# Reading an Interface: One Binder, One Helical Target

The target is the pentacotripeptide-repeat region of a PRORP domain-containing protein from Mesangiospermae, the large group that holds most flowering plants. The binder is a 65-residue minibinder.

Target sequence: MKVCVKLRRYVAVESLFSWFRESGGSPTVVMYTTVIHNRCRDGRHREALALAWEMEQNTSCLLDLPAYRVLVKLCVALHDPERGLRYLARMKEAGFVPTSDMYGELSEATQQRGGWPSAGS

Starting design: SDEDESEDDREFDRYVIRHEERILRRFRRGRRSASRQEILFAAGLLRILGALSDRELRRVRRRLQ

Folding the sequences together gives this model.
Amino acid sequence: MKVCVKLRRYVAVESLFSWFRESGGSPTVVMYTTVIHNRCRDGRHREALALAWEMEQNTSCLLDLPAYRVLVKLCVALHDPERGLRYLARMKEAGFVPTSDMYGELSEATQQRGGWPSAGS
Amino acid sequence: SDEDESEDDREFDRYVIRHEERILRRFRRGRRSASRQEILFAAGLLRILGALSDRELRRVRRRLQ
Repeated sequence: MKVCVKLRRYVAVESLFSWFRESGGSPTVVMYTTVIHNRCRDGRHREALALAWEMEQNTSCLLDLPAYRVLVKLCVALHDPERGLRYLARMKEAGFVPTSDMYGELSEATQQRGGWPSAGS
Repeated sequence: SDEDESEDDREFDRYVIRHEERILRRFRRGRRSASRQEILFAAGLLRILGALSDRELRRVRRRLQ
């Protein structure tokens, strides 16, 4: 059943990724973002950051919209909204349109970090 | 809202599933349709899903060496 496959995927994603790399595979952006996303959901933000850094060093990885989305969420979780805003700028330069959720998350993170007064509220 | 987080996860799941399905289609169609990396990933995925044995997985890995 499709639901069971989805649940199994979350449990097995790390082992598949590890096996693929040990077997000489070069991860794609989708493979990286899947593991990064999973680590973020698990609260393992430092491990997600390490993998994100590895993904960015891989010149064969062209970041897509889901990759930028995951990286922005990671920046929010790490209390680094300035880095998140730089990802937004890069994704716009690459021709992607940031989602309203991405702007909202970064706006909230900026307010929490800087004590930044909201002009609109 | 919490609804936005749930929909975001569903969209991400669809993205991952489309990627996997594309690779599996290429793998099923043979070497011309899939790169060595895609063949390797497809074999690993099929092993996890129970559609490939450990022996078959090892054979695919050796062939791609």

How does the starting design sit? Its helix 1 lines up acidic residues against a basic stretch of the target: D8 pairs with R69 and K73, D9 with R41, D13 with K6, E20 with R9. Among them, F12 and Y15 reach T33, V30 and P66. Helix 2 is greasier, laying L40, F41, L45 and I48 over the target's A12, L16, W19 and F20. Helix 3 only skirts the edge, with L57 on W19 and R61 by S23.

Every structure here is a computer model, and every verdict on binding is a prediction drawn from such models, not a measurement. Each trial mutates the working design, the best one so far, and replaces it only if predicted to bind better.

## Trial 1: D8E, D9E, D13N

All three sites are on helix 1. D8 bridges the target's R69 and K73, D9 bridges R41 and hydrogen-bonds H37, and D13 bridges K6 and hydrogen-bonds Y10. Two mutations lengthen an acid; the third removes a charge. Do they help, hurt, or do nothing?

They help, by prediction, and the triple mutant becomes the working design. E8 and E9 keep all their predecessors' partners, while N13 holds no steady contact. Perhaps the longer acids suit these basic residues at least as well, but the three changes came together, so none can claim the credit.

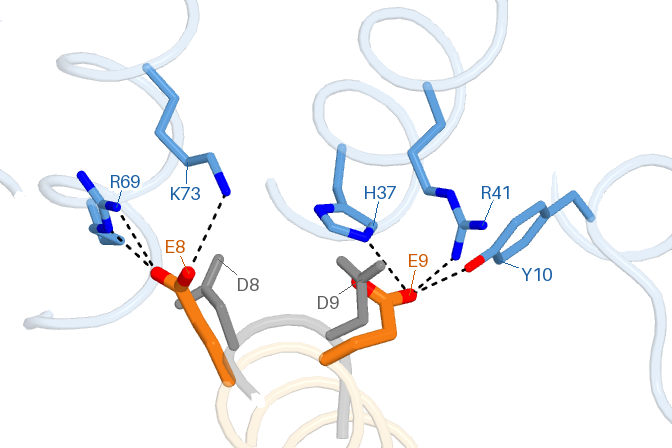
D8E and D9E near the target's Y10, H37, R41, R69 and K73, with the old side chains gray, the new ones orange and the target's residues blue. The close-ups each come from a single predicted structure, whose polar contacts are dashed; some don't hold up in repeat predictions, and the text doesn't count them.

## Trial 2: F12L

F12, on helix 1, lies against T33, T34, H37 and V70 of the target. Leucine is also greasy, but smaller and not aromatic. Is the F12L variant a stronger binder than the working design?

No, it is predicted to be weaker, and the working design stays. L12 keeps only H37. The likely reason is size: leucine seems too small to cover what the phenyl ring covered.

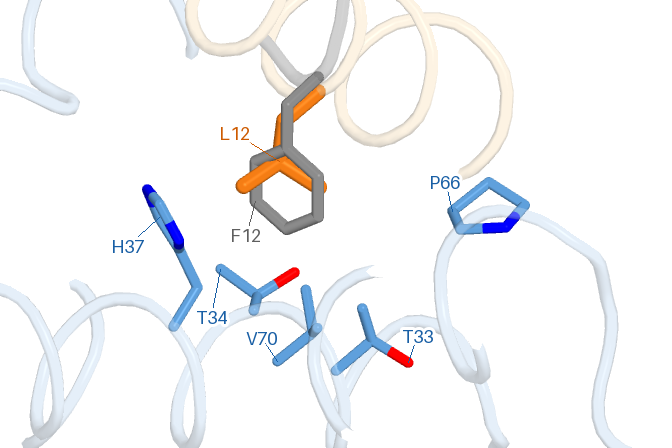
F12L beside the target's T33, T34, H37, P66 and V70.

## Trial 3: G44P

G44, in the middle of helix 2, just grazes the target's L16 and W19. Is binding to the target worse or better with proline there?

Far worse, the model says, so the working design is unchanged. P44 cannot be placed with any confidence, so there are no new contacts to read. Proline commonly disrupts a helix when put in its middle, and that is the probable trouble here.

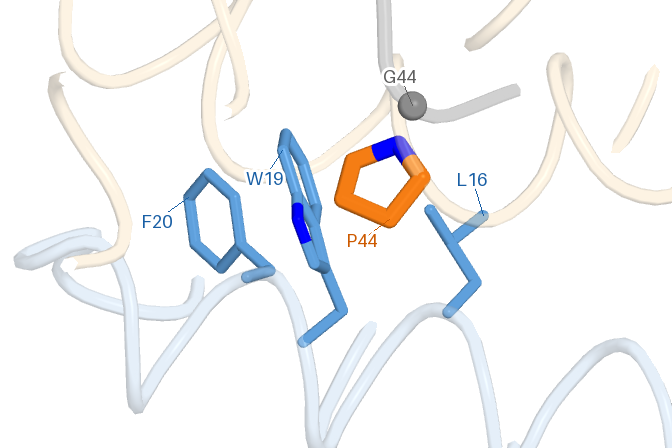
G44P, laid onto the earlier design's pose, near the target's L16, W19 and F20.

## Trial 4: H19P, E20M, R29A

On helix 1, H19 hydrogen-bonds the target's T28 and rests on V30 and M31. Its neighbor E20 comes near V5, and R29 touches nothing steadily. How do these three mutations rate together: helpful, harmful or neutral?

Harmful, and by a large predicted margin; the working design stands. The binder settles in a different pose, where P19 has no steady contact and M20 leans on V30. Proline within helix 1 is a plausible culprit, though the trial cannot separate it from its companions.

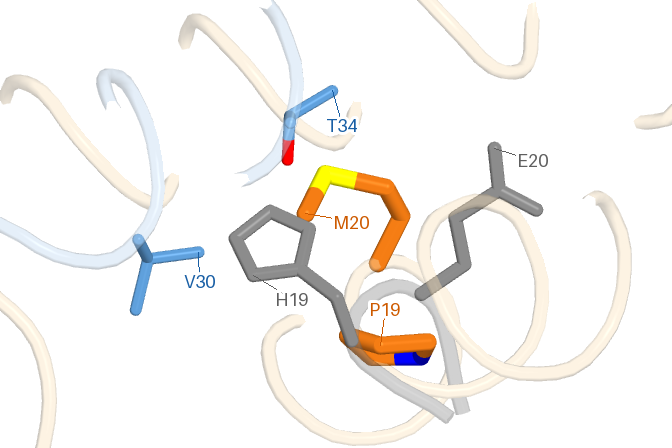
H19P and E20M near the target's V30 and T34, with the old binder laid onto the new pose.

## Trial 5: R61L

R61, on helix 3, lies along W19 and S23 of the target and hydrogen-bonds S23. Leucine can offer no such bond. Is the R61L variant a stronger binder than the working design?

Yes, stronger by prediction, and it becomes the working design. L61 gives up S23 but stays against W19. A greasy side chain probably suits that large aromatic neighbor well enough to outweigh the lost hydrogen bond.

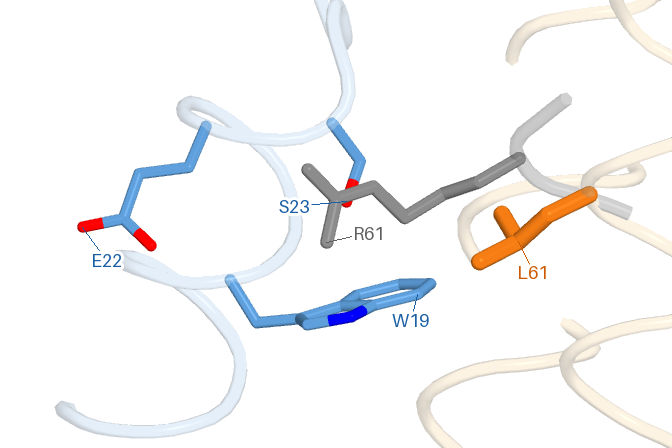
R61L near the target's W19, E22 and S23.

## Trial 6: E20R, L40S

E20 now forms a salt bridge with the target's R9. On helix 2, L40 covers W19, F20 and S23. One mutation reverses a charge; the other swaps a greasy side chain for a small polar one. Is predicted binding better or worse with both?

Much worse, and the working design is kept. Neither new residue gets a reliable placement, so the contacts explain little. Arginine facing R9 would be expected to repel it, and serine offers W19 and F20 little to hold, but which matters more is left open.

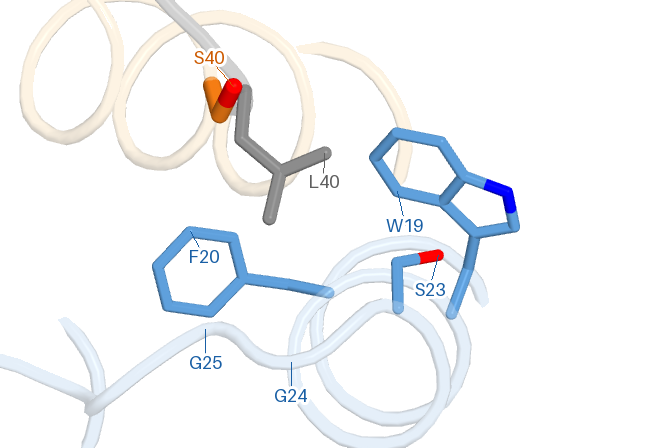
L40S, laid onto the earlier design's pose, near the target's W19, F20, S23, G24 and G25.

## Trial 7: Y15L, H19Y, E20D

These three sit close together on helix 1. Y15 rests on V30, D64 and P66 and hydrogen-bonds D64; H19 bonds T28 and touches V30 and M31; E20 bridges R9. Do the mutations help, hurt, or make no difference?

They hurt, with a large predicted loss, so the working design remains. The pose shifts: L15 reaches only M31, while Y19 and D20 have no steady contact. Elsewhere, E8 loses K73 and E9 loses its bond to H37. Leucine cannot replace tyrosine's hydrogen bond, which may be part of the cost, but the three effects are tangled.

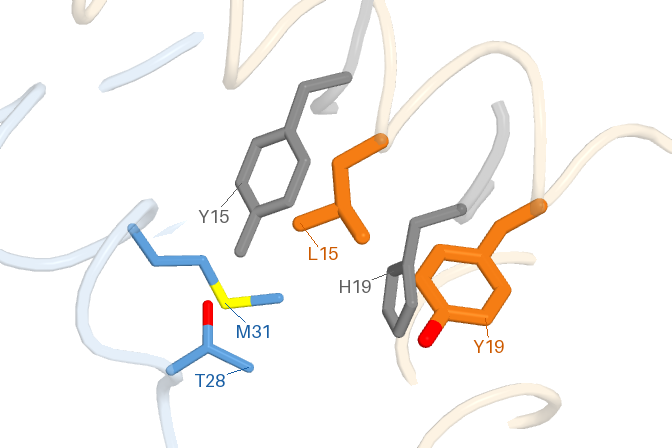
Y15L and H19Y near the target's T28 and M31, with the old binder laid onto the new pose.

## Trial 8: Y15F, E21A, L40G

Here Y15 loses only its hydroxyl, the group that lets its side chain bond D64. E21 touches nothing steadily, and L40 still covers W19, F20 and S23. Is this variant a stronger binder than the working design?

No, it is predicted to be far weaker, and the working design holds. F15 keeps P66 alone, G40 touches nothing steadily, and the pose shifts. Glycine has no side chain to cover W19 and F20, a likely cost, though the share due to Y15F is unknown.

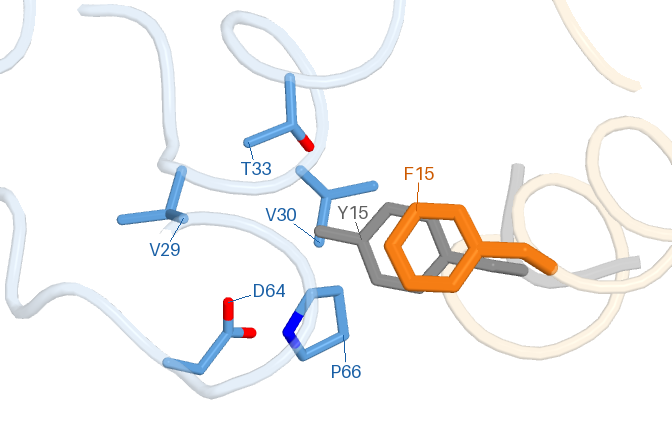
Y15F near the target's V29, V30, T33, D64 and P66.

## Trial 9: S6D, Q37L

S6, near the start of helix 1, has no steady contact. Q37, on helix 2, touches G25 and S26, and its side chain hydrogen-bonds the backbone of S26. Is binding to the target better or worse with an acid at 6 and a greasy residue at 37?

Better, by prediction, and this pair enters the working design. D6 forms a salt bridge with K6, while L37 moves onto W19, F20 and S23 as the pose shifts. Both fit simple chemistry, acid to base and grease to aromatic, but the trial does not say which contributes more.

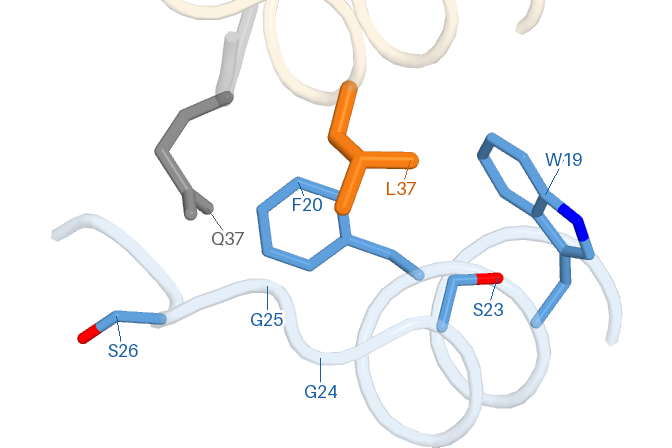
Q37L near the target's W19, F20, S23, G24, G25 and S26.

## Trial 10: R29A, L40E

R29 still makes no steady contact. L40 now rests on W19 alone, since L37 has joined it on this side. How should a charged residue at 40 rate, with R29A alongside: helpful, harmful or neutral?

Neutral, the prediction says, and the working design stays. E40 still lies against W19, perhaps through the greasy part of its chain, which may be why the change costs so little.

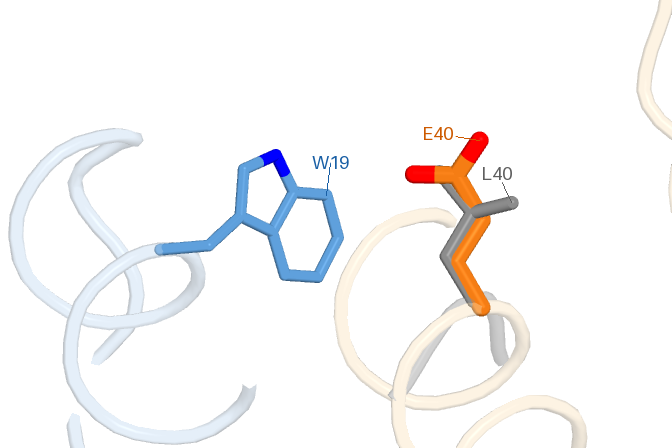
L40E beside the target's W19.

## Trial 11: E3A, S33T, L40E

L40E returns, with two mutations at sites that have no steady contact: E3 on helix 1 and S33 in a loop. Is this variant a stronger binder than the working design?

No, it is predicted to be equivalent, and nothing is carried forward. E40 again keeps W19, and A3 and T33 remain without contacts. D6 gains a salt bridge with R41, yet that brings no visible benefit.

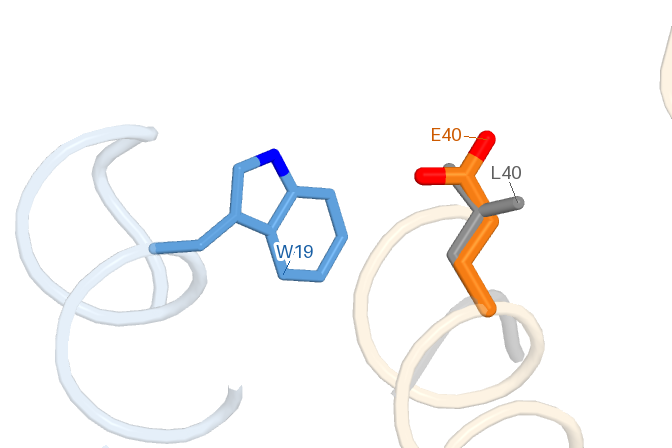
L40E beside the target's W19, in the variant that also carries E3A and S33T.

## Trial 12: S33T

Now S33T stands alone, a small change in a loop away from the target. Does it make predicted binding better or worse?

Neither; the working design is kept. T33 touches nothing, as S33 did. Curiously, the modelled salt bridge between D6 and the target's K6 disappears without a penalty, a hint that this bridge is not decisive.

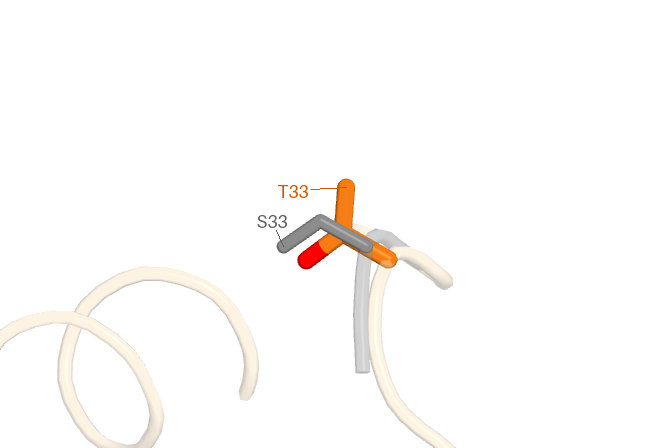
S33T, with no target residue close enough to be drawn.

## Trial 13: E3A, L40E

Without S33T, the other two mutations are paired: E3 with no steady contact, L40 on W19. Do they help, hurt, or come out neutral?

Neutral again, by prediction, and the working design is unchanged. A3 is idle and E40 stays against W19, as in both earlier trials of this glutamate.

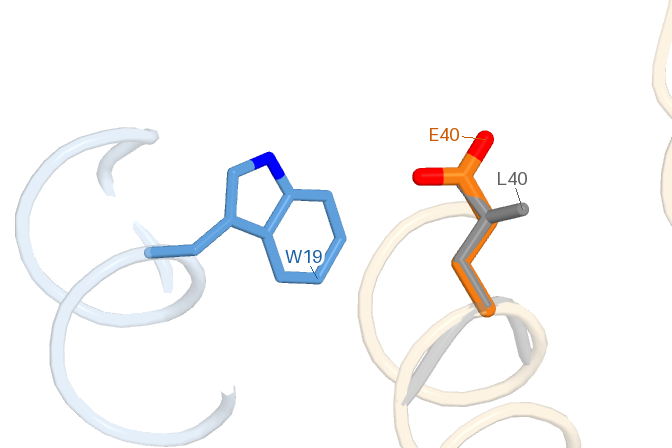
L40E beside the target's W19, in the variant that also carries E3A.

## Trial 14: G44R

Position 44 comes back. G44 only brushes L16, and arginine is long and charged. Is the G44R variant a stronger binder than the working design?

No, it is predicted to be about equal, so the working design stays. R44 lies on L16, while F41 loses its contact with F17. One gain and one loss may roughly cancel. Unlike proline, arginine is at ease in a helix.

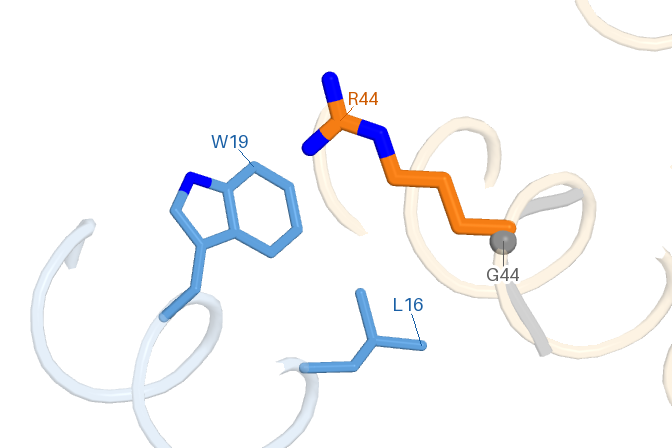
G44R near the target's L16 and W19.

## Trial 15: G44I, I48F

I48, one turn along helix 2 from G44, is well buried against R9, A12, V13 and L16. Both mutations add bulk. Is predicted binding better or worse?

Worse, and the working design remains. I44 gains L16, but F48 keeps only A12, and D6, F41 and L45 each lose a partner. The larger ring probably fits poorly where isoleucine sat, though G44I may share the blame.

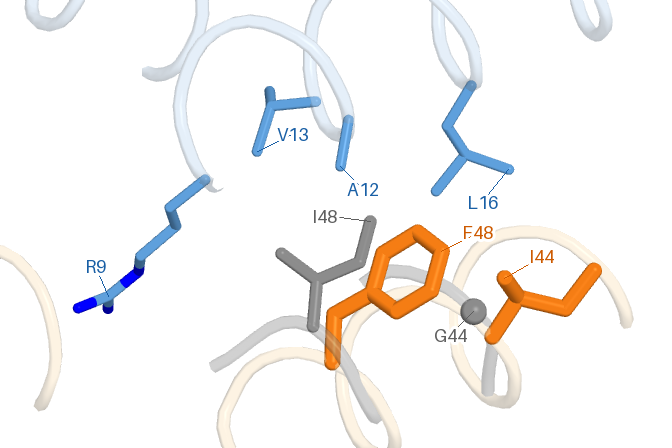
G44I and I48F near the target's R9, A12, V13 and L16.

## Trial 16: E20R

E20R returns, this time alone. In the working design, E20 no longer bridges R9 and merely skims V30. How does the charge reversal rate now: helpful, harmful or neutral?

Harmful, by prediction, so the working design stands. R20 actually rests more firmly on V30, so the contacts do not explain the loss. A positive charge on a helix that faces so many basic residues is a reasonable suspect.

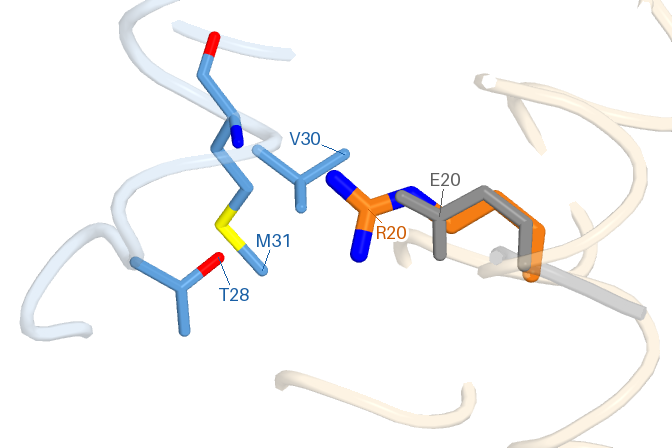
E20R near the target's T28, V30 and M31.

## The design that remains

The best design is the one set in trial 9, carrying S6D, D8E, D9E, D13N, Q37L and R61L. It is predicted to bind far better than the start, with a confidently modelled interface.

Final design: SDEDEDEEEREFNRYVIRHEERILRRFRRGRRSASRLEILFAAGLLRILGALSDRELRRVLRRLQ

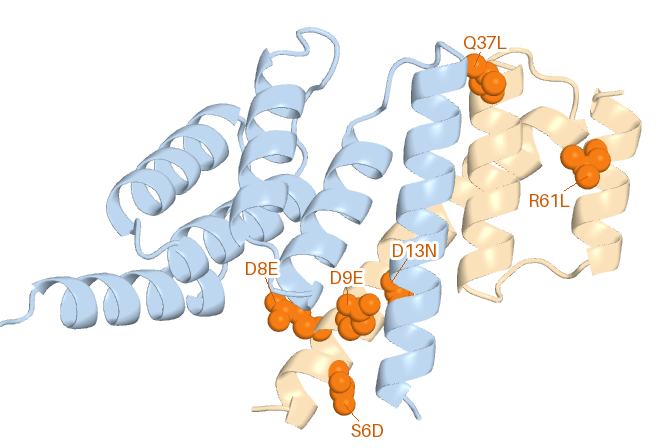
The whole final complex, target pale blue and binder pale orange, with the side chains that differ from the start as orange spheres.

## What this target wants from a binder

The predictions favor an acidic helix 1. The target offers K6, R9, R41, R69 and K73, and in the final model D6, E8, E9 and E11 answer four of them. Glutamate serves well at 8 and 9; the D6 bridge looks useful but dispensable. Keep positive charge away from position 20, where arginine alone costs binding.

Between those acids, position 12 wants phenylalanine, as leucine is too little. Y15 and H19 are best left alone, although their replacements failed only in company.

Helix 2 should be greasy where it meets W19, F20 and L16. Leucine at 37 arrived in a winning pair, and F41, L45 and I48 fill out the patch. Position 40 is more forgiving: glutamate is tolerated beside L37, while serine and glycine appeared only in losing combinations, before L37 was there. On helix 3, leucine at 61 helped by itself, even though the final model shows it no steady contact.

What should be avoided? Above all, proline inside a helix: it is ruinous alone at 44 and suspect at 19. Extra bulk around 48 also looks risky. And little is to be expected from sites that never touch the target, such as 3 and 33, where the mutations tried changed nothing that the predictions could see.